# Substitutions in a minibinder against ribosomal protein bL19

The target is large ribosomal subunit protein bL19 from Wolbachia pipientis subsp. Culex pipiens, and the binder is a helical design of 68 residues. Nothing here is measured: every structure and outcome is a computed prediction.

Target sequence: MTNLLEKFNEQQIQRLAKEMPAFCPGDDLKVTFKVVDSTGERIQIFEGVCISKRNRGLHSSFSVRKVSHGESIVSQFFVYSPALISVQVMRKGKVRRAKLYYLCKLFGKAARIKERTTYVKKKSK

Starting design: EEAMFEIFKKISPEEIDRLEERMIALARNFQPKSSKEIVAFQNFQGAVMYFIYLARQFKKFLREEENQ

Here is the predicted structure of the unmutated complex.
Amino acid sequence: MTNLLEKFNEQQIQRLAKEMPAFCPGDDLKVTFKVVDSTGERIQIFEGVCISKRNRGLHSSFSVRKVSHGESIVSQFFVYSPALISVQVMRKGKVRRAKLYYLCKLFGKAARIKERTTYVKKKSK
Amino acid sequence: EEAMFEIFKKISPEEIDRLEERMIALARNFQPKSSKEIVAFQNFQGAVMYFIYLARQFKKFLREEENQ
Repeated sequence: MTNLLEKFNEQQIQRLAKEMPAFCPGDDLKVTFKVVDSTGERIQIFEGVCISKRNRGLHSSFSVRKVSHGESIVSQFFVYSPALISVQVMRKGKVRRAKLYYLCKLFGKAARIKERTTYVKKKSK
Repeated sequence: EEAMFEIFKKISPEEIDRLEERMIALARNFQPKSSKEIVAFQNFQGAVMYFIYLARQFKKFLREEENQ
């Protein structure tokens, strides 16, 4: 049901909210996150250039690219995942379009508030 | 995203537990040959573990709503 899904999404976004810097595609990011291996959980760091952001509520994500030994490596991170510990902007890129500027500014509660009515009405049933 | 929540309704807690156990076993036995393989596995693991987390939270949410 749409009302239950909306309630669940709101609840999880509030519980999983963490401080996120404003960043754009093109910025250099340092991402700190948890992985699971044979010894349990450990912390990893991935540094690279943000190549995309997707603002999709609870499923919001971004991708970071680095070059290692001549190979392009891309990692994807989910904004609200408990495994994502922090994001740090190391260097600002250039903002090329007003549309990309919007993506640079907002994740989380501010973006959710602006999208509230559209998601509620369009996603039912 | 609505389809994902329908899956969450149908998948049992036991099936979620089994999926998690399989993911941990894969991580334990994974022998990467390159940085590219390491990151590809980490991406896969991240997506699967977040799915498991949301599935458990959604089932807990539904039980709480039914008890109200």

The binder rests mainly on its third helix. Early in that helix, Val39, Gln42, Asn43 and Gln45 lie against the target's strands, with the last two hydrogen-bonding to target backbone. Midway along, binder Tyr50 meets target Phe78 and the loop after it. Farther on, binder Gln57, Phe58, Phe61 and Glu65 follow the target's N-terminal helix, which Phe5 of the binder's first helix also touches. The second helix sets Ala27 against target Val36.

1. The variant with Tyr50 to Gln and Glu65 to Lys shows a predicted loss in affinity. Gln50 hydrogen-bonds to target Ser81 and the Tyr80 backbone, but gives up the ring's packing against target Phe78, Tyr80 and Pro82. Lys65 replaces a salt bridge to target Lys7 with a meeting of like charges. Either substitution could be responsible, and neither is kept.

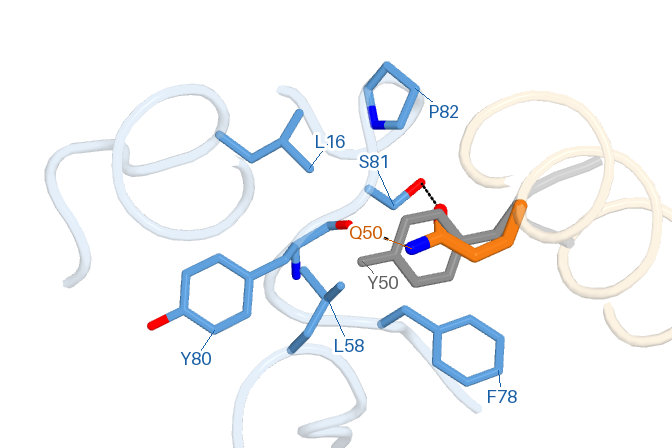
Tyr50 to Gln near target Phe78, Tyr80 and Ser81, with the old side chain gray, the new one orange and target residues blue. Here and below, any dashes link polar atoms that lie close in one sampled model; the text counts only contacts that most of the models share.

2. With Arg28 to Gln and Leu54 to His, predicted affinity seems slightly lower than that of the starting design. Position 28 only grazes the target in either form. His54 keeps leucine's contact with target Leu58 and adds hydrogen bonds to target Gln12 and the Tyr80 backbone. These may not repay the cost of taking a polar ring out of water.

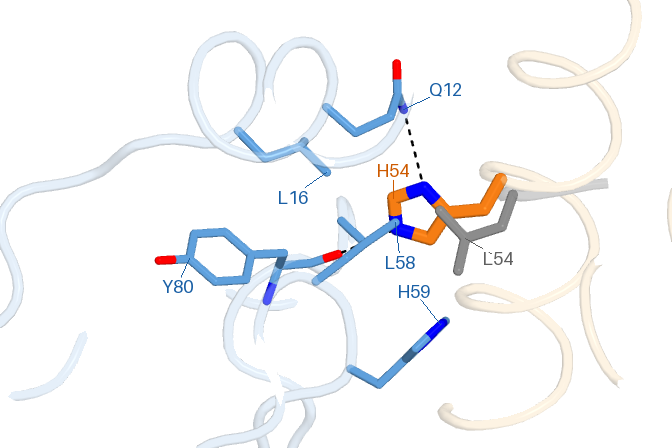
Leu54 to His among target Gln12, Leu58 and Tyr80.

3. Were the binder to take on Lys9 to Trp and Tyr50 to Ser, the expected result would be a large loss of binding. Trp9, on the first helix, merely brushes target Leu4. Ser50 loses nearly all of tyrosine's contacts, and binder Asn43 loses its bonds to target backbone. An emptied site at position 50 is a plausible cause, though the two substitutions are not separated.

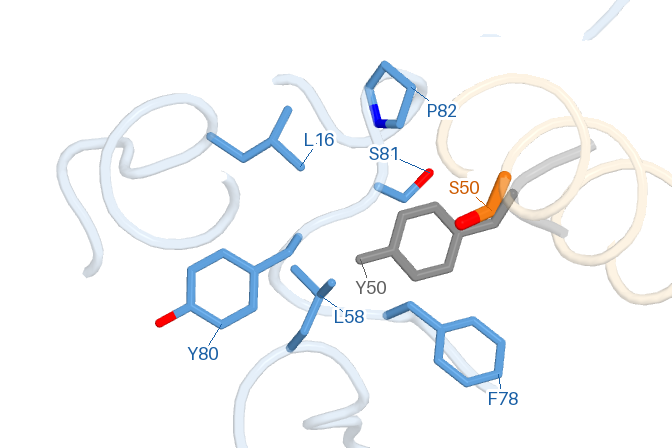
Tyr50 to Ser facing target Leu58, Phe78, Ser81 and Pro82.

4. Predicted binding after Val39 to Thr is, tentatively, unchanged. Threonine has valine's branched shape and still meets target Ile73 and Ser75, although it no longer reaches Phe46. That contact appears dispensable, but without a gain Val39 stays.

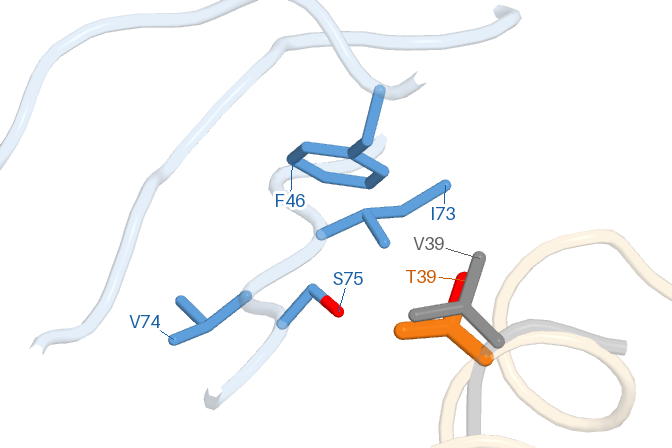
Val39 to Thr beside target Phe46, Ile73 and Ser75.

5. Modelled against the target, the variant with Gln45 to Tyr and Glu65 to Phe loses affinity. Tyr45 still touches target Val36 but drops the hydrogen bond to its backbone. Phe65 still touches target Leu4 but cannot form the salt bridge to Lys7. Each ring sacrifices a polar interaction without finding a new partner, which probably explains the loss.

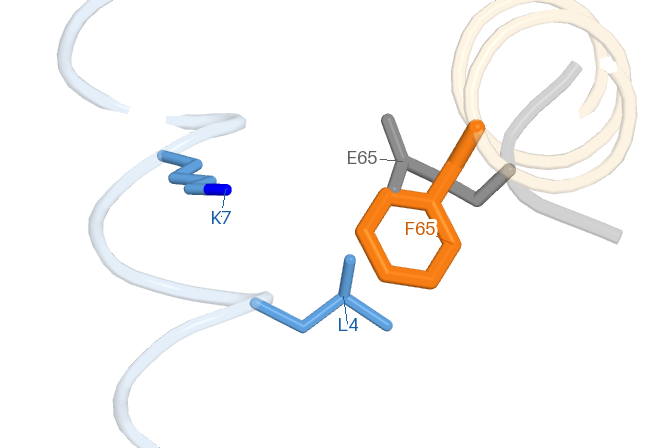
Glu65 to Phe beside target Leu4 and Lys7.

6. With Phe5 to Tyr and Ala27 to Ser, predicted affinity appears higher than that of the starting design. Tyr5 keeps its ring against target Leu5 and Phe8, while the added hydroxyl allows hydrogen bonds to target Asn9 and His59. Ser27 rests on target Val36, as alanine does. Both substitutions are carried forward in the best design so far.

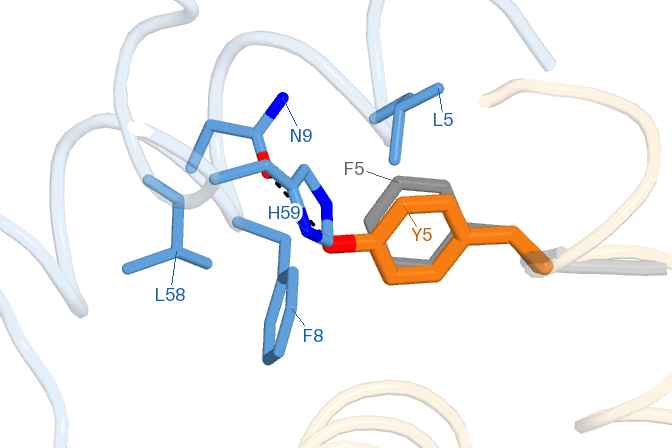
Phe5 to Tyr among target Leu5, Phe8, Asn9 and His59.

7. Adopting Lys36 to Gln and Tyr50 to Met would be expected to weaken binding. Gln36, early in the third helix, stays by target Glu71 and adds contacts with Ile73 and the Ser72 backbone. Met50 retains target Tyr80 and Ser81 but loses Leu58, Phe78 and Pro82. A flexible hydrophobic chain may be a poor substitute for a flat ring here.

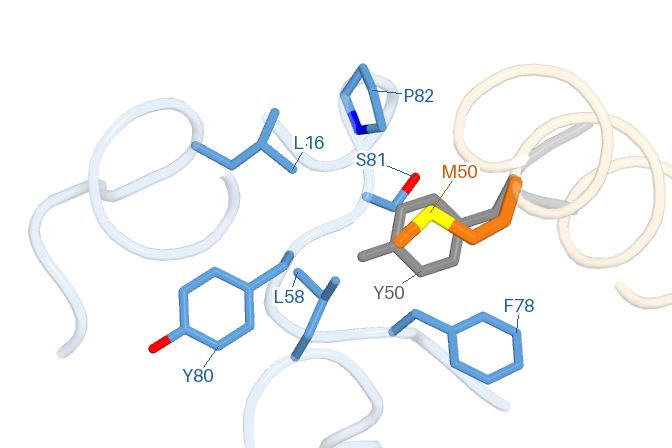
Tyr50 to Met facing target Phe78, Tyr80, Ser81 and Pro82.

8. Computed binding after Ala47 to Glu and Gln57 to Glu looks unchanged. Position 47, on the third helix, touches target Phe78 either way. Glu57 turns a hydrogen bond with target Arg15 into a salt bridge and also bonds to Gln12. The cost of stripping water from the new charges may cancel the benefit, and neither is kept.

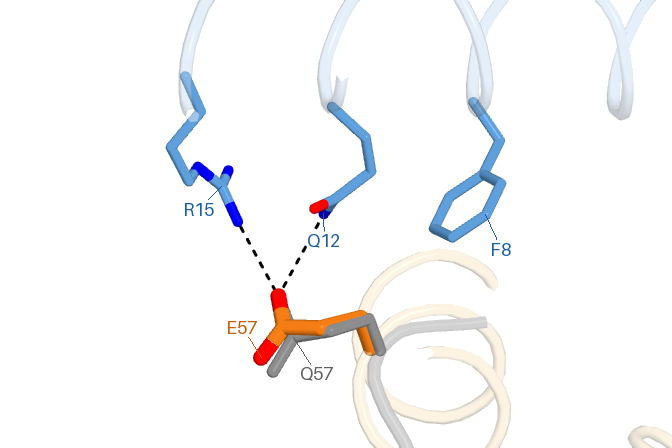
Gln57 to Glu beside target Phe8, Gln12 and Arg15.

9. The Tyr50 to Phe variant shows essentially no change in predicted affinity. The hydrogen bond to the backbone of target Leu58 disappears, while packing against target Phe78, Tyr80, Ser81 and Pro82 survives. This single substitution suggests that the ring matters more than its hydroxyl. Tyr50 stays in the best design so far.

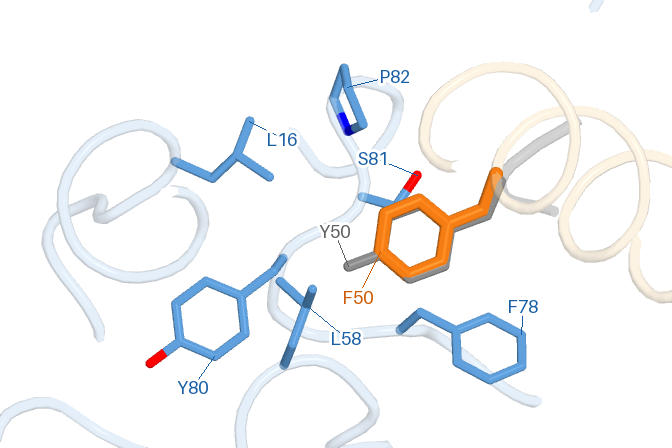
Tyr50 to Phe facing target Leu58, Phe78, Tyr80 and Pro82.

10. With Lys36 to His and Gln57 to Glu, modelled affinity seems level with that of the best design so far. His36 makes only glancing contact with target Glu71, where lysine lies closer. Glu57 again pairs with target Arg15, and again the variant has no net advantage.

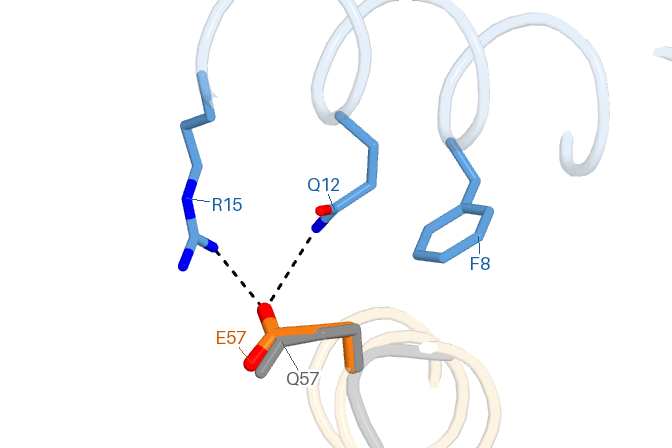
Gln57 to Glu near target Phe8, Gln12 and Arg15.

11. Were the binder to revert Ser27 to Ala, no real change in binding would be expected. Both small residues sit against target Val36. This variant differs from the starting design only by Tyr5, so it points to that tyrosine as the source of the gain in variant 6. Ser27 is retained.

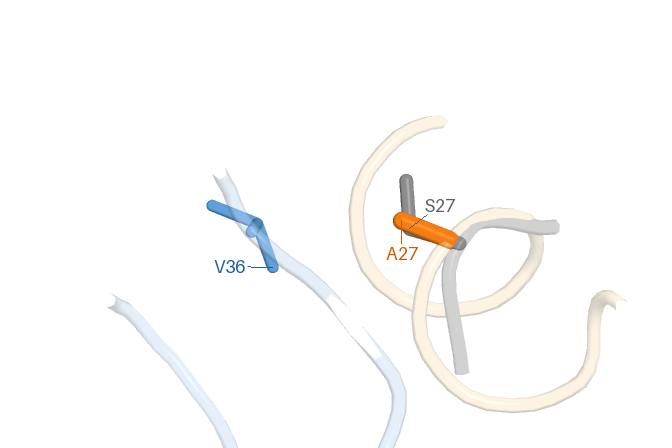
Ser27 to Ala against target Val36.

12. Predicted binding after Ser35 to Leu and Gln42 to Asn is apparently unchanged. Leu35, early in the third helix, settles on target Ile73, which serine only skims. The shorter Asn42 keeps contact with target Val35 and bonds to Gln44. Small packing losses elsewhere may offset these additions, and the variant is set aside.

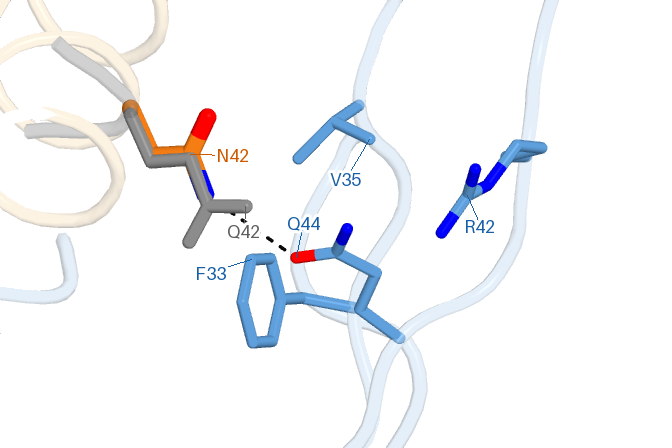
Gln42 to Asn near target Phe33, Val35 and Gln44.

13. The variant with Ser27 to Lys and Ser35 to Leu shows a computed loss in affinity. Lys27 leaves target Val36 for Asp37, while Leu35 lies against target Ser68 and Ile73. Since Leu35 is tolerated in variant 12, lysine is the likelier cause, perhaps being too long for a spot that suits alanine and serine.

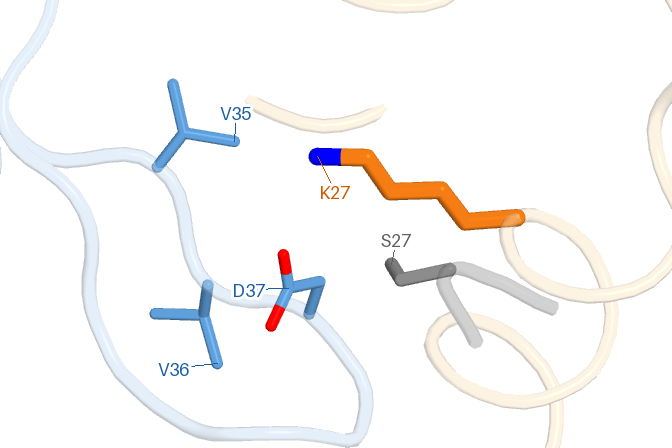
Ser27 to Lys beside target Val35, Val36 and Asp37.

14. With Glu6 to Gln and Tyr50 to Trp, predicted affinity seems higher than that of the best design so far. Position 6, on the first helix, loses a faint contact with target Met1. Trp50 gives up tyrosine's hydrogen bond, but keeps its packing partners and extends across target Leu16 and Leu58. The larger ring plausibly fills this hydrophobic site better, although it is not tested alone. Both substitutions are carried forward.

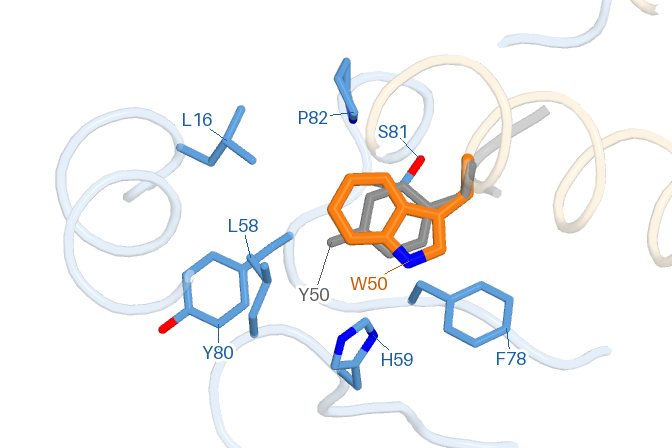
Tyr50 to Trp among target Leu16, Leu58, Phe78 and Pro82.

15. Changing Trp50 to Lys would be expected to reduce binding. Lysine hydrogen-bonds to the backbones of target Leu58 and Tyr80, but of tryptophan's packing partners it keeps only Phe78. As with glutamine, polar bonds seem unable to replace a broad aromatic surface, and Trp50 stays.

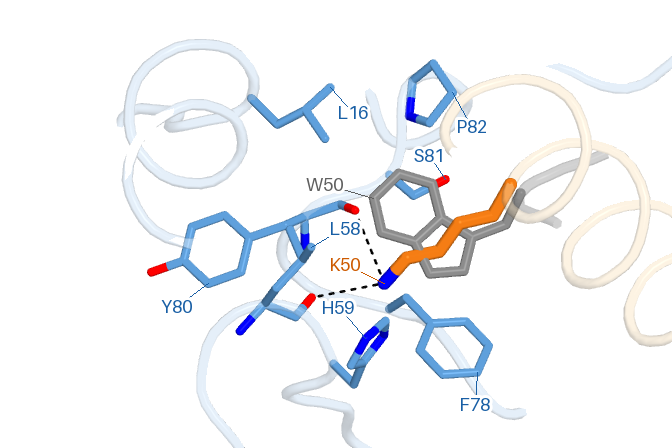
Trp50 to Lys facing target Leu58, Phe78 and Tyr80.

16. Modelled binding after Ser27 to Ala and Ser35 to Glu is, tentatively, the same. Ala27 eases away from target Val36. Glu35 reaches farther than serine, forming a salt bridge with target Lys66, a hydrogen bond with Ser68 and a contact with Ile73. The contacts do not explain the lack of gain, and neither substitution is kept.

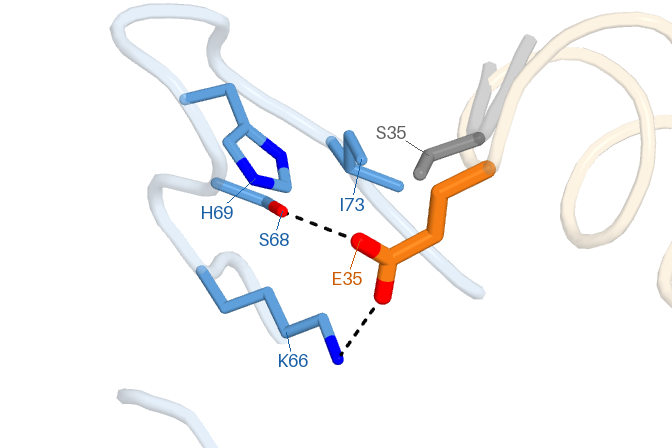
Ser35 to Glu near target Lys66, Ser68 and Ile73.

17. The Met49 to Phe variant shows a slight predicted gain in affinity. Methionine at this third-helix position has no lasting contact with the target, whereas phenylalanine reaches target Val36. The rigid ring probably adds a little hydrophobic burial, and it is kept.

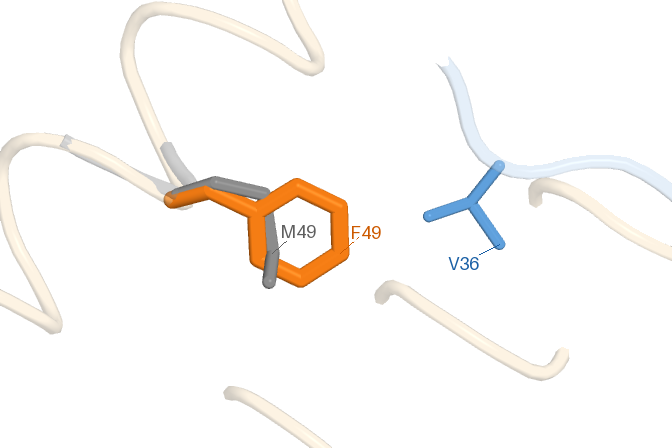
Met49 to Phe against target Val36.

Variant 17 is the best design overall, with far better predicted binding than the start. It carries Phe5 to Tyr, Glu6 to Gln, Ala27 to Ser, Met49 to Phe and Tyr50 to Trp, and its interface is modelled with confidence.

Final design: EEAMYQIFKKISPEEIDRLEERMIALSRNFQPKSSKEIVAFQNFQGAVFWFIYLARQFKKFLREEENQ

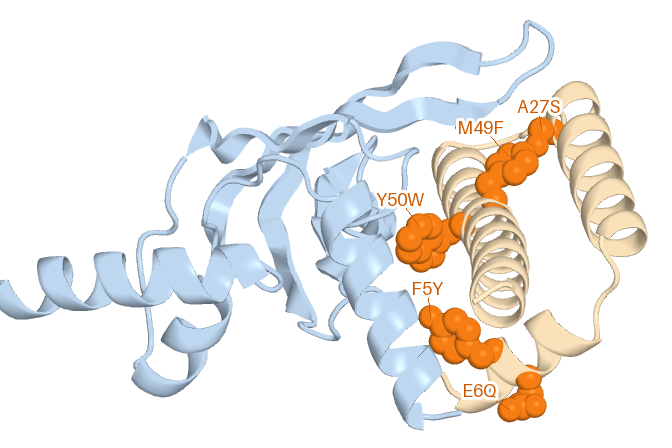
The final complex, with the target pale blue, the binder pale orange and side chains that differ from the start as orange spheres.

The predictions favor an aromatic ring at binder position 50, with tryptophan in the best design spanning target Leu16, Leu58, Phe78 and the loop from Tyr80 to Pro82. They favor tyrosine at binder position 5, which combines packing with hydrogen bonds to target Asn9 and His59, and more mildly phenylalanine at 49. Alanine and serine serve equally at 27. The favored designs also retain binder Asn43 and Gln45 against target backbone, Phe58 and Phe61 against target Phe8, and Glu65 opposite target Lys7, though none of these is tested alone.

The predictions argue against small, polar or flexible replacements for the ring at 50. Less certainly, because the evidence comes from paired substitutions, they disfavor lysine at 27, histidine at 54 and removal of the polar interactions at 45 and 65. Variants that add salt bridges at 35 or 57 bring no predicted gain. This target appears to reward broad aromatic packing, and added hydrogen bonds where that packing is preserved.